Student: The target is a nuclear transport factor 2 family protein, possibly just one domain of it: MPQTITQTVTDYVHAMAYADEGLMRDVFDPRASIVGTFEGEIEWLSLEDFVDQMRKSERGLPDHDPAFEIMGIDKEGDSASVKLTTRFDGMDFYEYLSLLERDGSWSIVHKLYHIKP

The starting binder is a nanobody, numbered sequentially rather than by an antibody scheme: QVQLQESGGGLVQAGGSLRLSCAASGRTSGISAMGWFRQAPGKEREFVAAINWSTGRTNYADSVKGRFTISRDNAKNTVYLQMNSLKPEDTAVYYCAADALVKPYLFKYYWGQGTQVTVSS

Where does it sit?

Tutor: Its CDR3 reaches into a pocket between the target's helices and strands, lined by Met16, Phe50 and Phe93, and follows the neighbouring loop around Leu61. Structures and outcomes here are all predictions from a scored model of the interface, not measurements.

Student: What happens with A98I, Y105I and K108E in CDR3?

Tutor: The design ranks worse, with no reliable pose. Binder Tyr105 had filled the pocket and hydrogen-bonded to target Glu95 and Lys111, while binder Lys108 paired with target Glu58. Losing the ring or reversing the charge could each hurt.

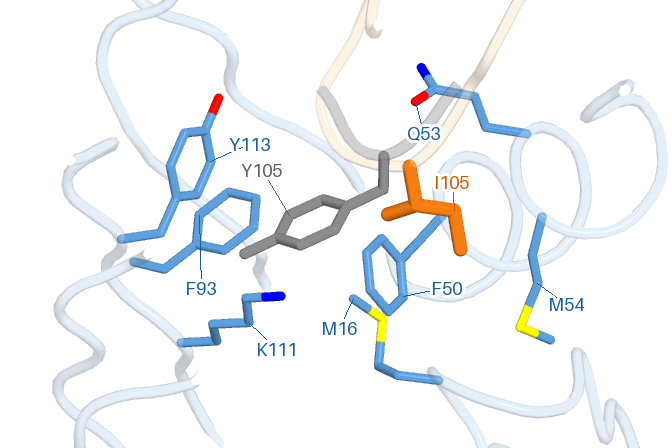
Y105I near target Met16, Phe50 and Phe93, with the old side chain gray, the new one orange and target residues blue. These views use one predicted model apiece and draw its polar contacts as dashes; only those that persist from model to model count as bonds in the text.

Student: And Y105V alone?

Tutor: It ranks lower, again without a dependable pose. Small, branched valine probably cannot span the pocket as a ring does.

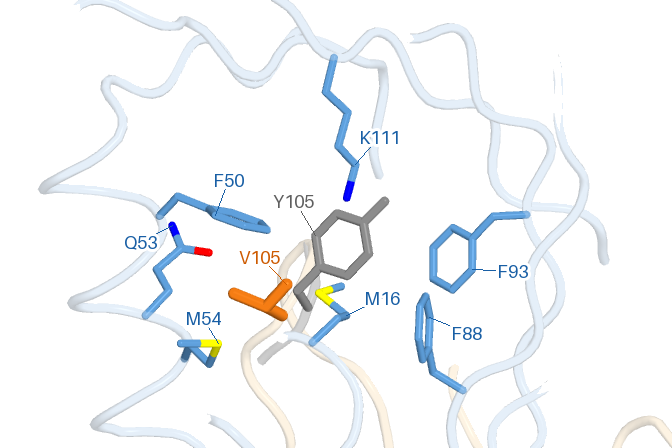
Y105V near target Met16, Phe50 and Phe88.

Student: What about K103V?

Tutor: That is inferior by the score, and its placement is uncertain. Binder Lys103 had only rested against target Gln53, which hardly explains the result.

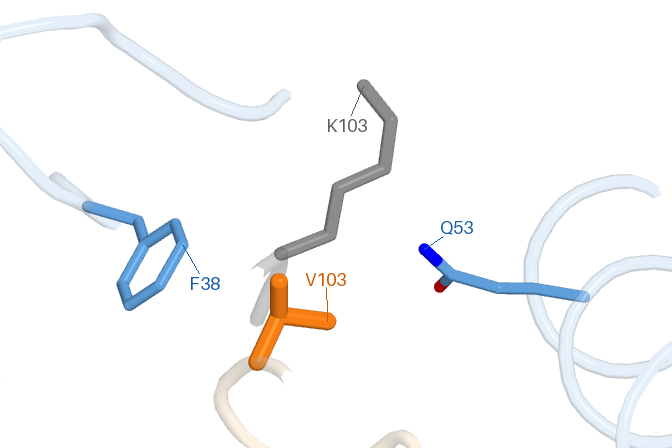
K103V near target Phe38 and Gln53.

Student: Suppose we combine G35S, P104V and Y105Q?

Tutor: The combination ranks worse and finds no convincing pose. Besides the pocket ring, the binder loses Pro104, which lay against target Phe38, Glu43 and Tyr113 and may stiffen CDR3. The blame cannot be divided.

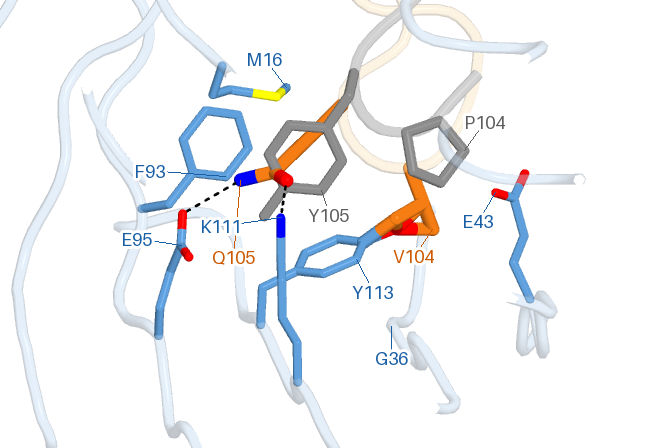
Y105Q and P104V near target Met16, Glu43 and Tyr113.

Student: How does A97F fare?

Tutor: It ranks better and becomes the running best. At the base of CDR3, alanine only grazed target Leu61, whereas phenylalanine packs against it, plausibly a better hydrophobic match. Binder Tyr109 gains backbone hydrogen bonds along that loop, though binder Asp99 loses its own.

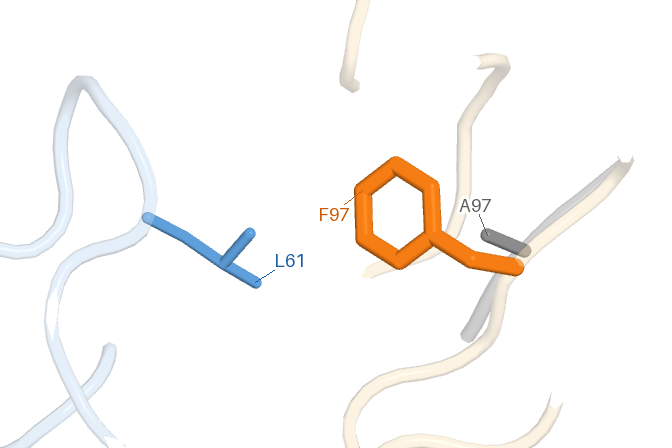
A97F beside target Leu61.

Student: What if we add S32G, N52H and K108T?

Tutor: The design ranks below the running best. In CDR1, Gly32 gives up serine's hydrogen bond to the backbone of target Asp89. In CDR2, His52 trades a bond to target Gly90 for one to Asp63. Binder position 108 stays marginal. No single replacement is clearly responsible.

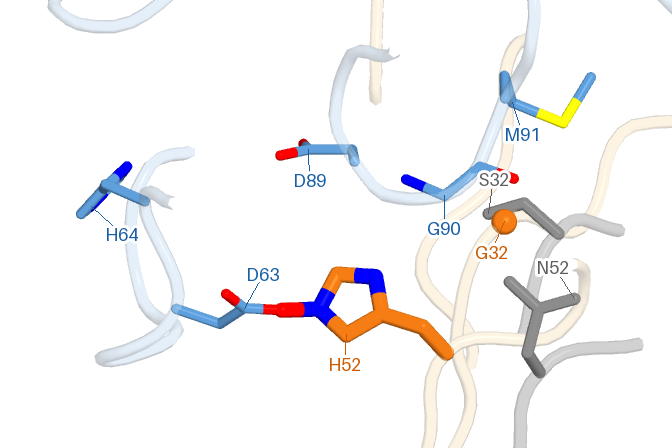
N52H and S32G near target Asp63, Asp89 and Gly90.

Student: And S32N, T58Y and Y105M?

Tutor: Far worse by the score, with no trustworthy pose. Methionine is hydrophobic but lacks the flat, polar-edged ring of binder Tyr105. That may matter, although the bulkier CDR1 and CDR2 replacements could contribute.

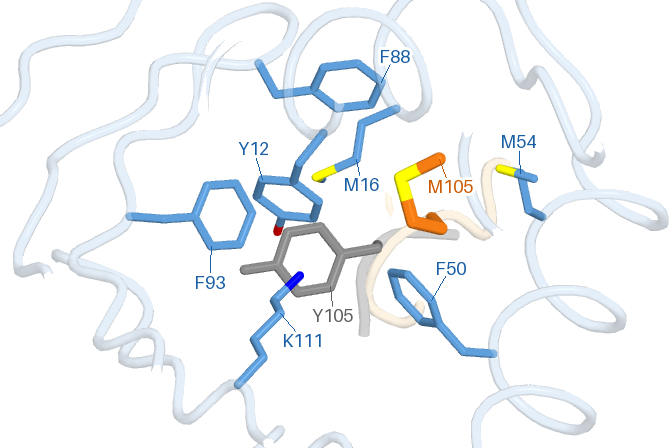
Y105M near target Met16, Phe50 and Phe93.

Student: What do R27K, D99I and Y109H do?

Tutor: Together they rank far higher, giving a new running best. Binder Lys27 keeps the salt bridge to target Glu39, and binder His109 still hydrogen-bonds along the target's backbone at Glu58. Binder Asp99 had sat near target Asp89, so isoleucine plausibly relieves charge repulsion while still touching Leu61. That replacement is never isolated, however.

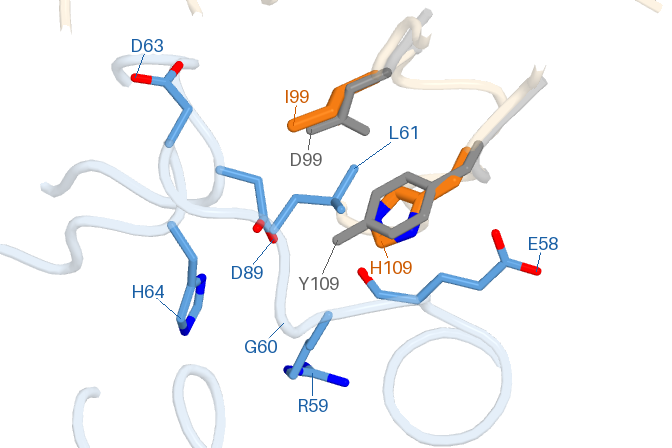
Y109H and D99I near target Glu58, Leu61 and Asp89.

Student: Next, S32G, F97A and Y105H?

Tutor: This design is superior by the score, and all three carry forward. Binder His105 keeps a ring against target Met16, Phe50 and Tyr113. It gives up tyrosine's bonds to Glu95 and Lys111 but meets Ile34 and adds a backbone hydrogen bond to Gln53. Binder Gly32 and the restored Ala97 make lighter contact than their predecessors, so Phe97 appears dispensable here. Credit remains shared.

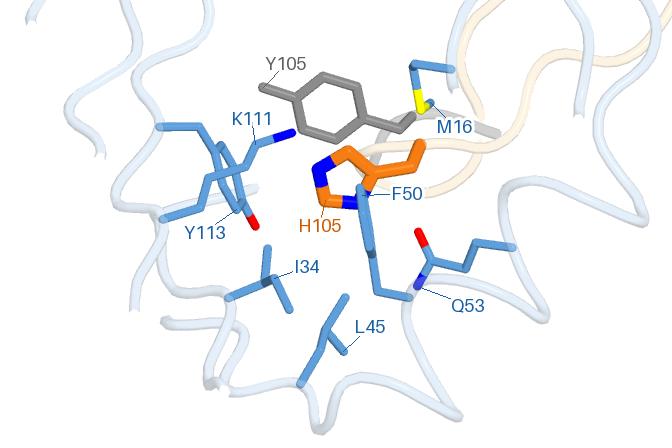
Y105H near target Met16, Ile34, Phe50 and Gln53.

Student: How about A50S, I99V and P104F?

Tutor: They rank lower. Binder Ser50 gains a hydrogen bond to the backbone of target Leu61, but shorter Val99 only brushes the loop that isoleucine lay against. Binder Phe104 leaves target Phe38 and Tyr113 for Leu45 and Gln53, perhaps too bulky for proline's niche.

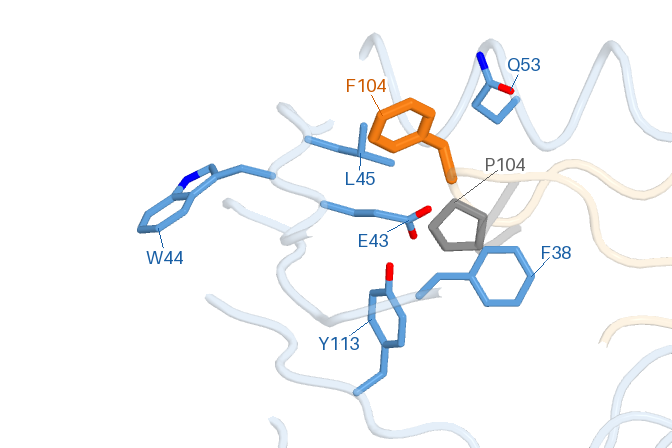
P104F near target Phe38, Glu43, Leu45 and Tyr113.

Student: What comes of G32L, L106E and K108Q?

Tutor: The design ranks far worse, and no credible pose emerges. Binder Leu106 had lain along target Gln53, Lys56 and Ser57, where a charge may be less welcome. Leucine at binder position 32 might also crowd the target's loop around Gly90.

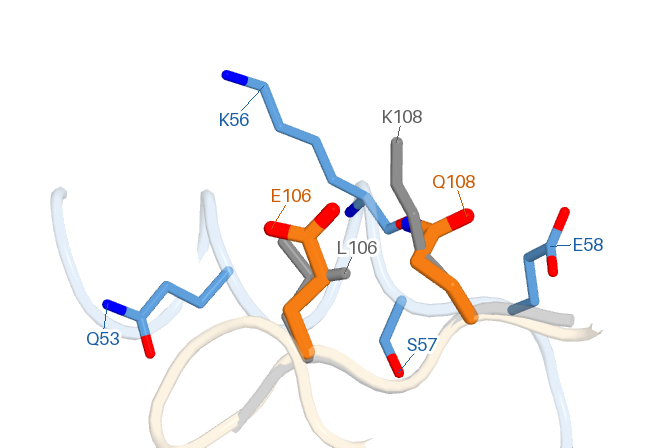
L106E and K108Q near target Gln53, Lys56 and Glu58.

Student: And T55S, A98G and P104G?

Tutor: That set is far inferior by the score, with no settled pose. Binder Thr55 had touched target Arg87, and binder Pro104 had nestled by target Phe38 and Tyr113. Every replacement trims a side chain, and the glycines may loosen CDR3.

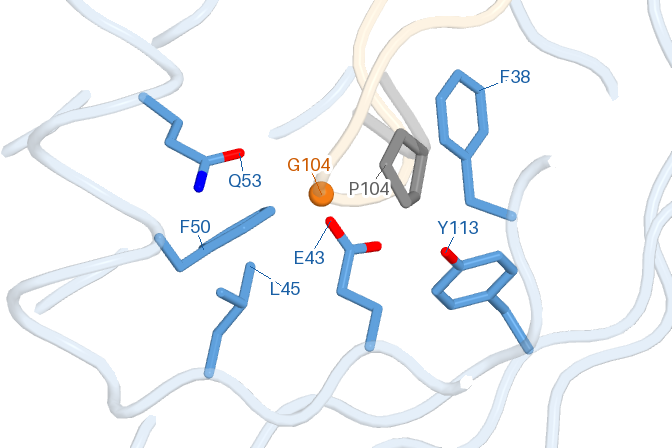
P104G near target Phe38, Glu43 and Tyr113.

Student: What does H109S do by itself?

Tutor: It ranks far lower. Serine keeps the binder's backbone bond to target Glu58 but loses histidine's side-chain bonds to Glu58 and the Gly60 backbone. It is probably too short to secure this loop, which tyrosine could also reach.

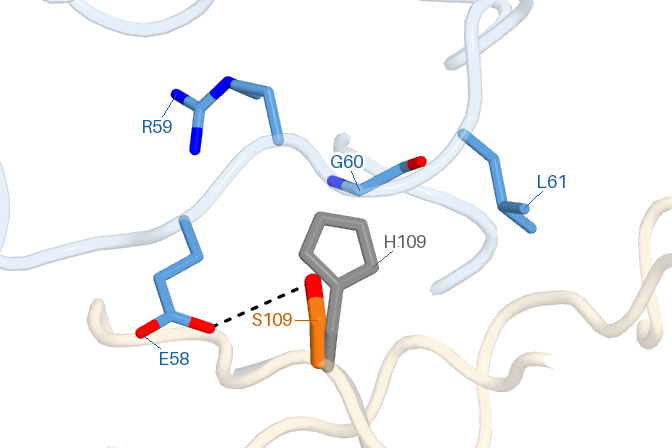
H109S near target Glu58 and Gly60.

Student: And L106Y?

Tutor: The design ranks worse. Tyrosine touches the same target residues as leucine, but neighbouring binder His105 loses target Gln53 and meets Phe88, Phe93 and Glu95 instead. The extra bulk may shift how CDR3 sits.

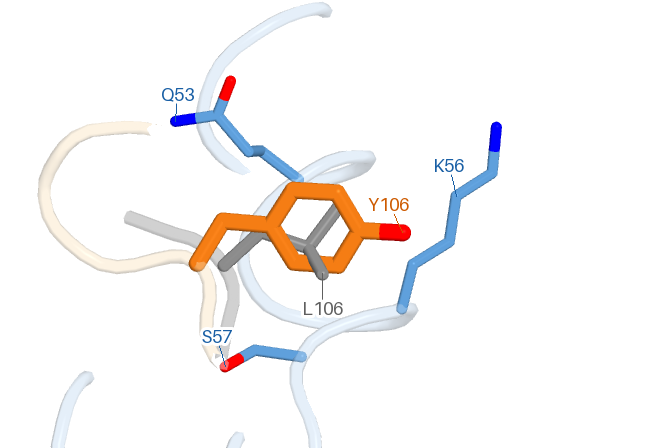
L106Y near target Gln53, Lys56 and Ser57.

Student: What about M34L, I99N and L106E?

Tutor: These rank far below the running best. Binder Asn99 keeps target Gly60 but loses Arg59 and Asp89, and binder His109 loses a bond to target Glu58. Binder Leu34 and Glu106 contact what their predecessors did. Losing hydrophobic side chains at 99 and 106 is a plausible cause.

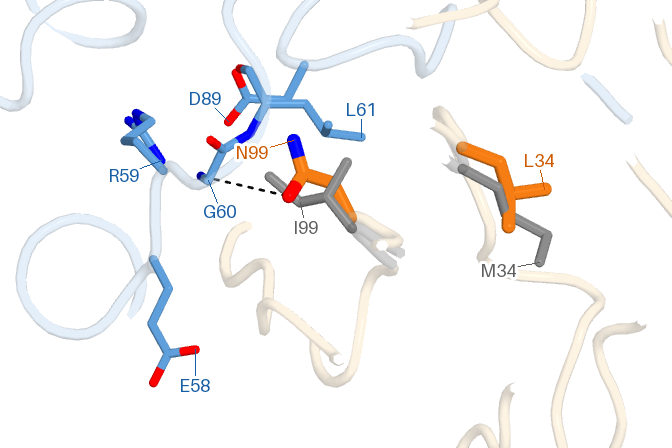
I99N and M34L near target Arg59, Gly60 and Leu61.

Student: And N52T, A98W and F107V?

Tutor: The design ranks far worse, and the pose moves. Binder Val107 keeps its backbone bonds to target Ser57 and Glu58 but no longer reaches Phe88 or Met91, suggesting the ring matters. Binder Thr52 and Trp98 make no lasting target contact, though tryptophan's bulk could disturb CDR3.

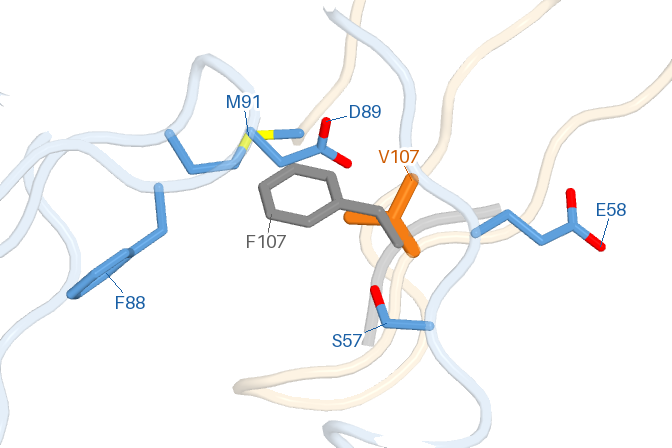
F107V near target Ser57, Phe88 and Met91.

Student: Which design is best overall?

Tutor: The one carrying R27K, S32G, D99I, Y105H and Y109H. It ranks far better than the start, with a confidently predicted interface: QVQLQESGGGLVQAGGSLRLSCAASGKTSGIGAMGWFRQAPGKEREFVAAINWSTGRTNYADSVKGRFTISRDNAKNTVYLQMNSLKPEDTAVYYCAAIALVKPHLFKHYWGQGTQVTVSS

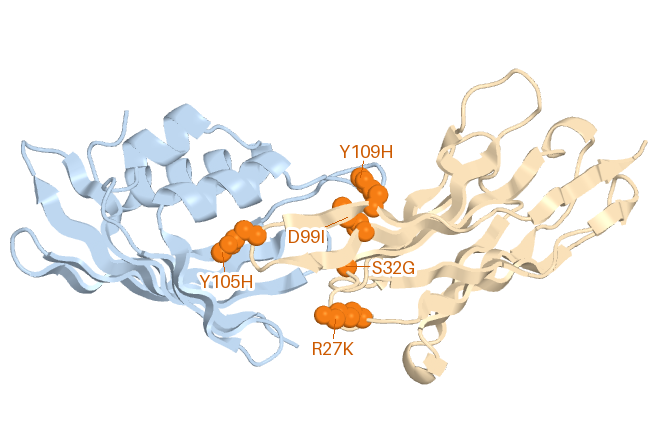
The final complex, with the target pale blue, the binder pale orange and side chains differing from the start as orange spheres.

Student: So what does this target want from a binder?

Tutor: The predictions favor an interface carried by CDR3. Binder position 105 suits a polar-edged ring, histidine or tyrosine, in the pocket by target Met16 and Phe50. Around it, they favor binder Lys103 and Leu106 along the target's helix at Gln53, compact Pro104 against target Phe38 and Tyr113, and Phe107 against target Phe88 and Met91.

Along the target's loop from Glu58 to Leu61, they favor hydrophobic isoleucine at binder position 99 and a hydrogen-bonding ring such as histidine at 109. At the rim, a positive residue at binder position 27 pairs with target Glu39.

They disfavor non-aromatic side chains at binder position 105, valine at 103, tyrosine at 106 and serine at 109. Less certainly, since these come only in combinations, avoid replacing binder Pro104 or Phe107, or putting acidic residues at 99 or 106.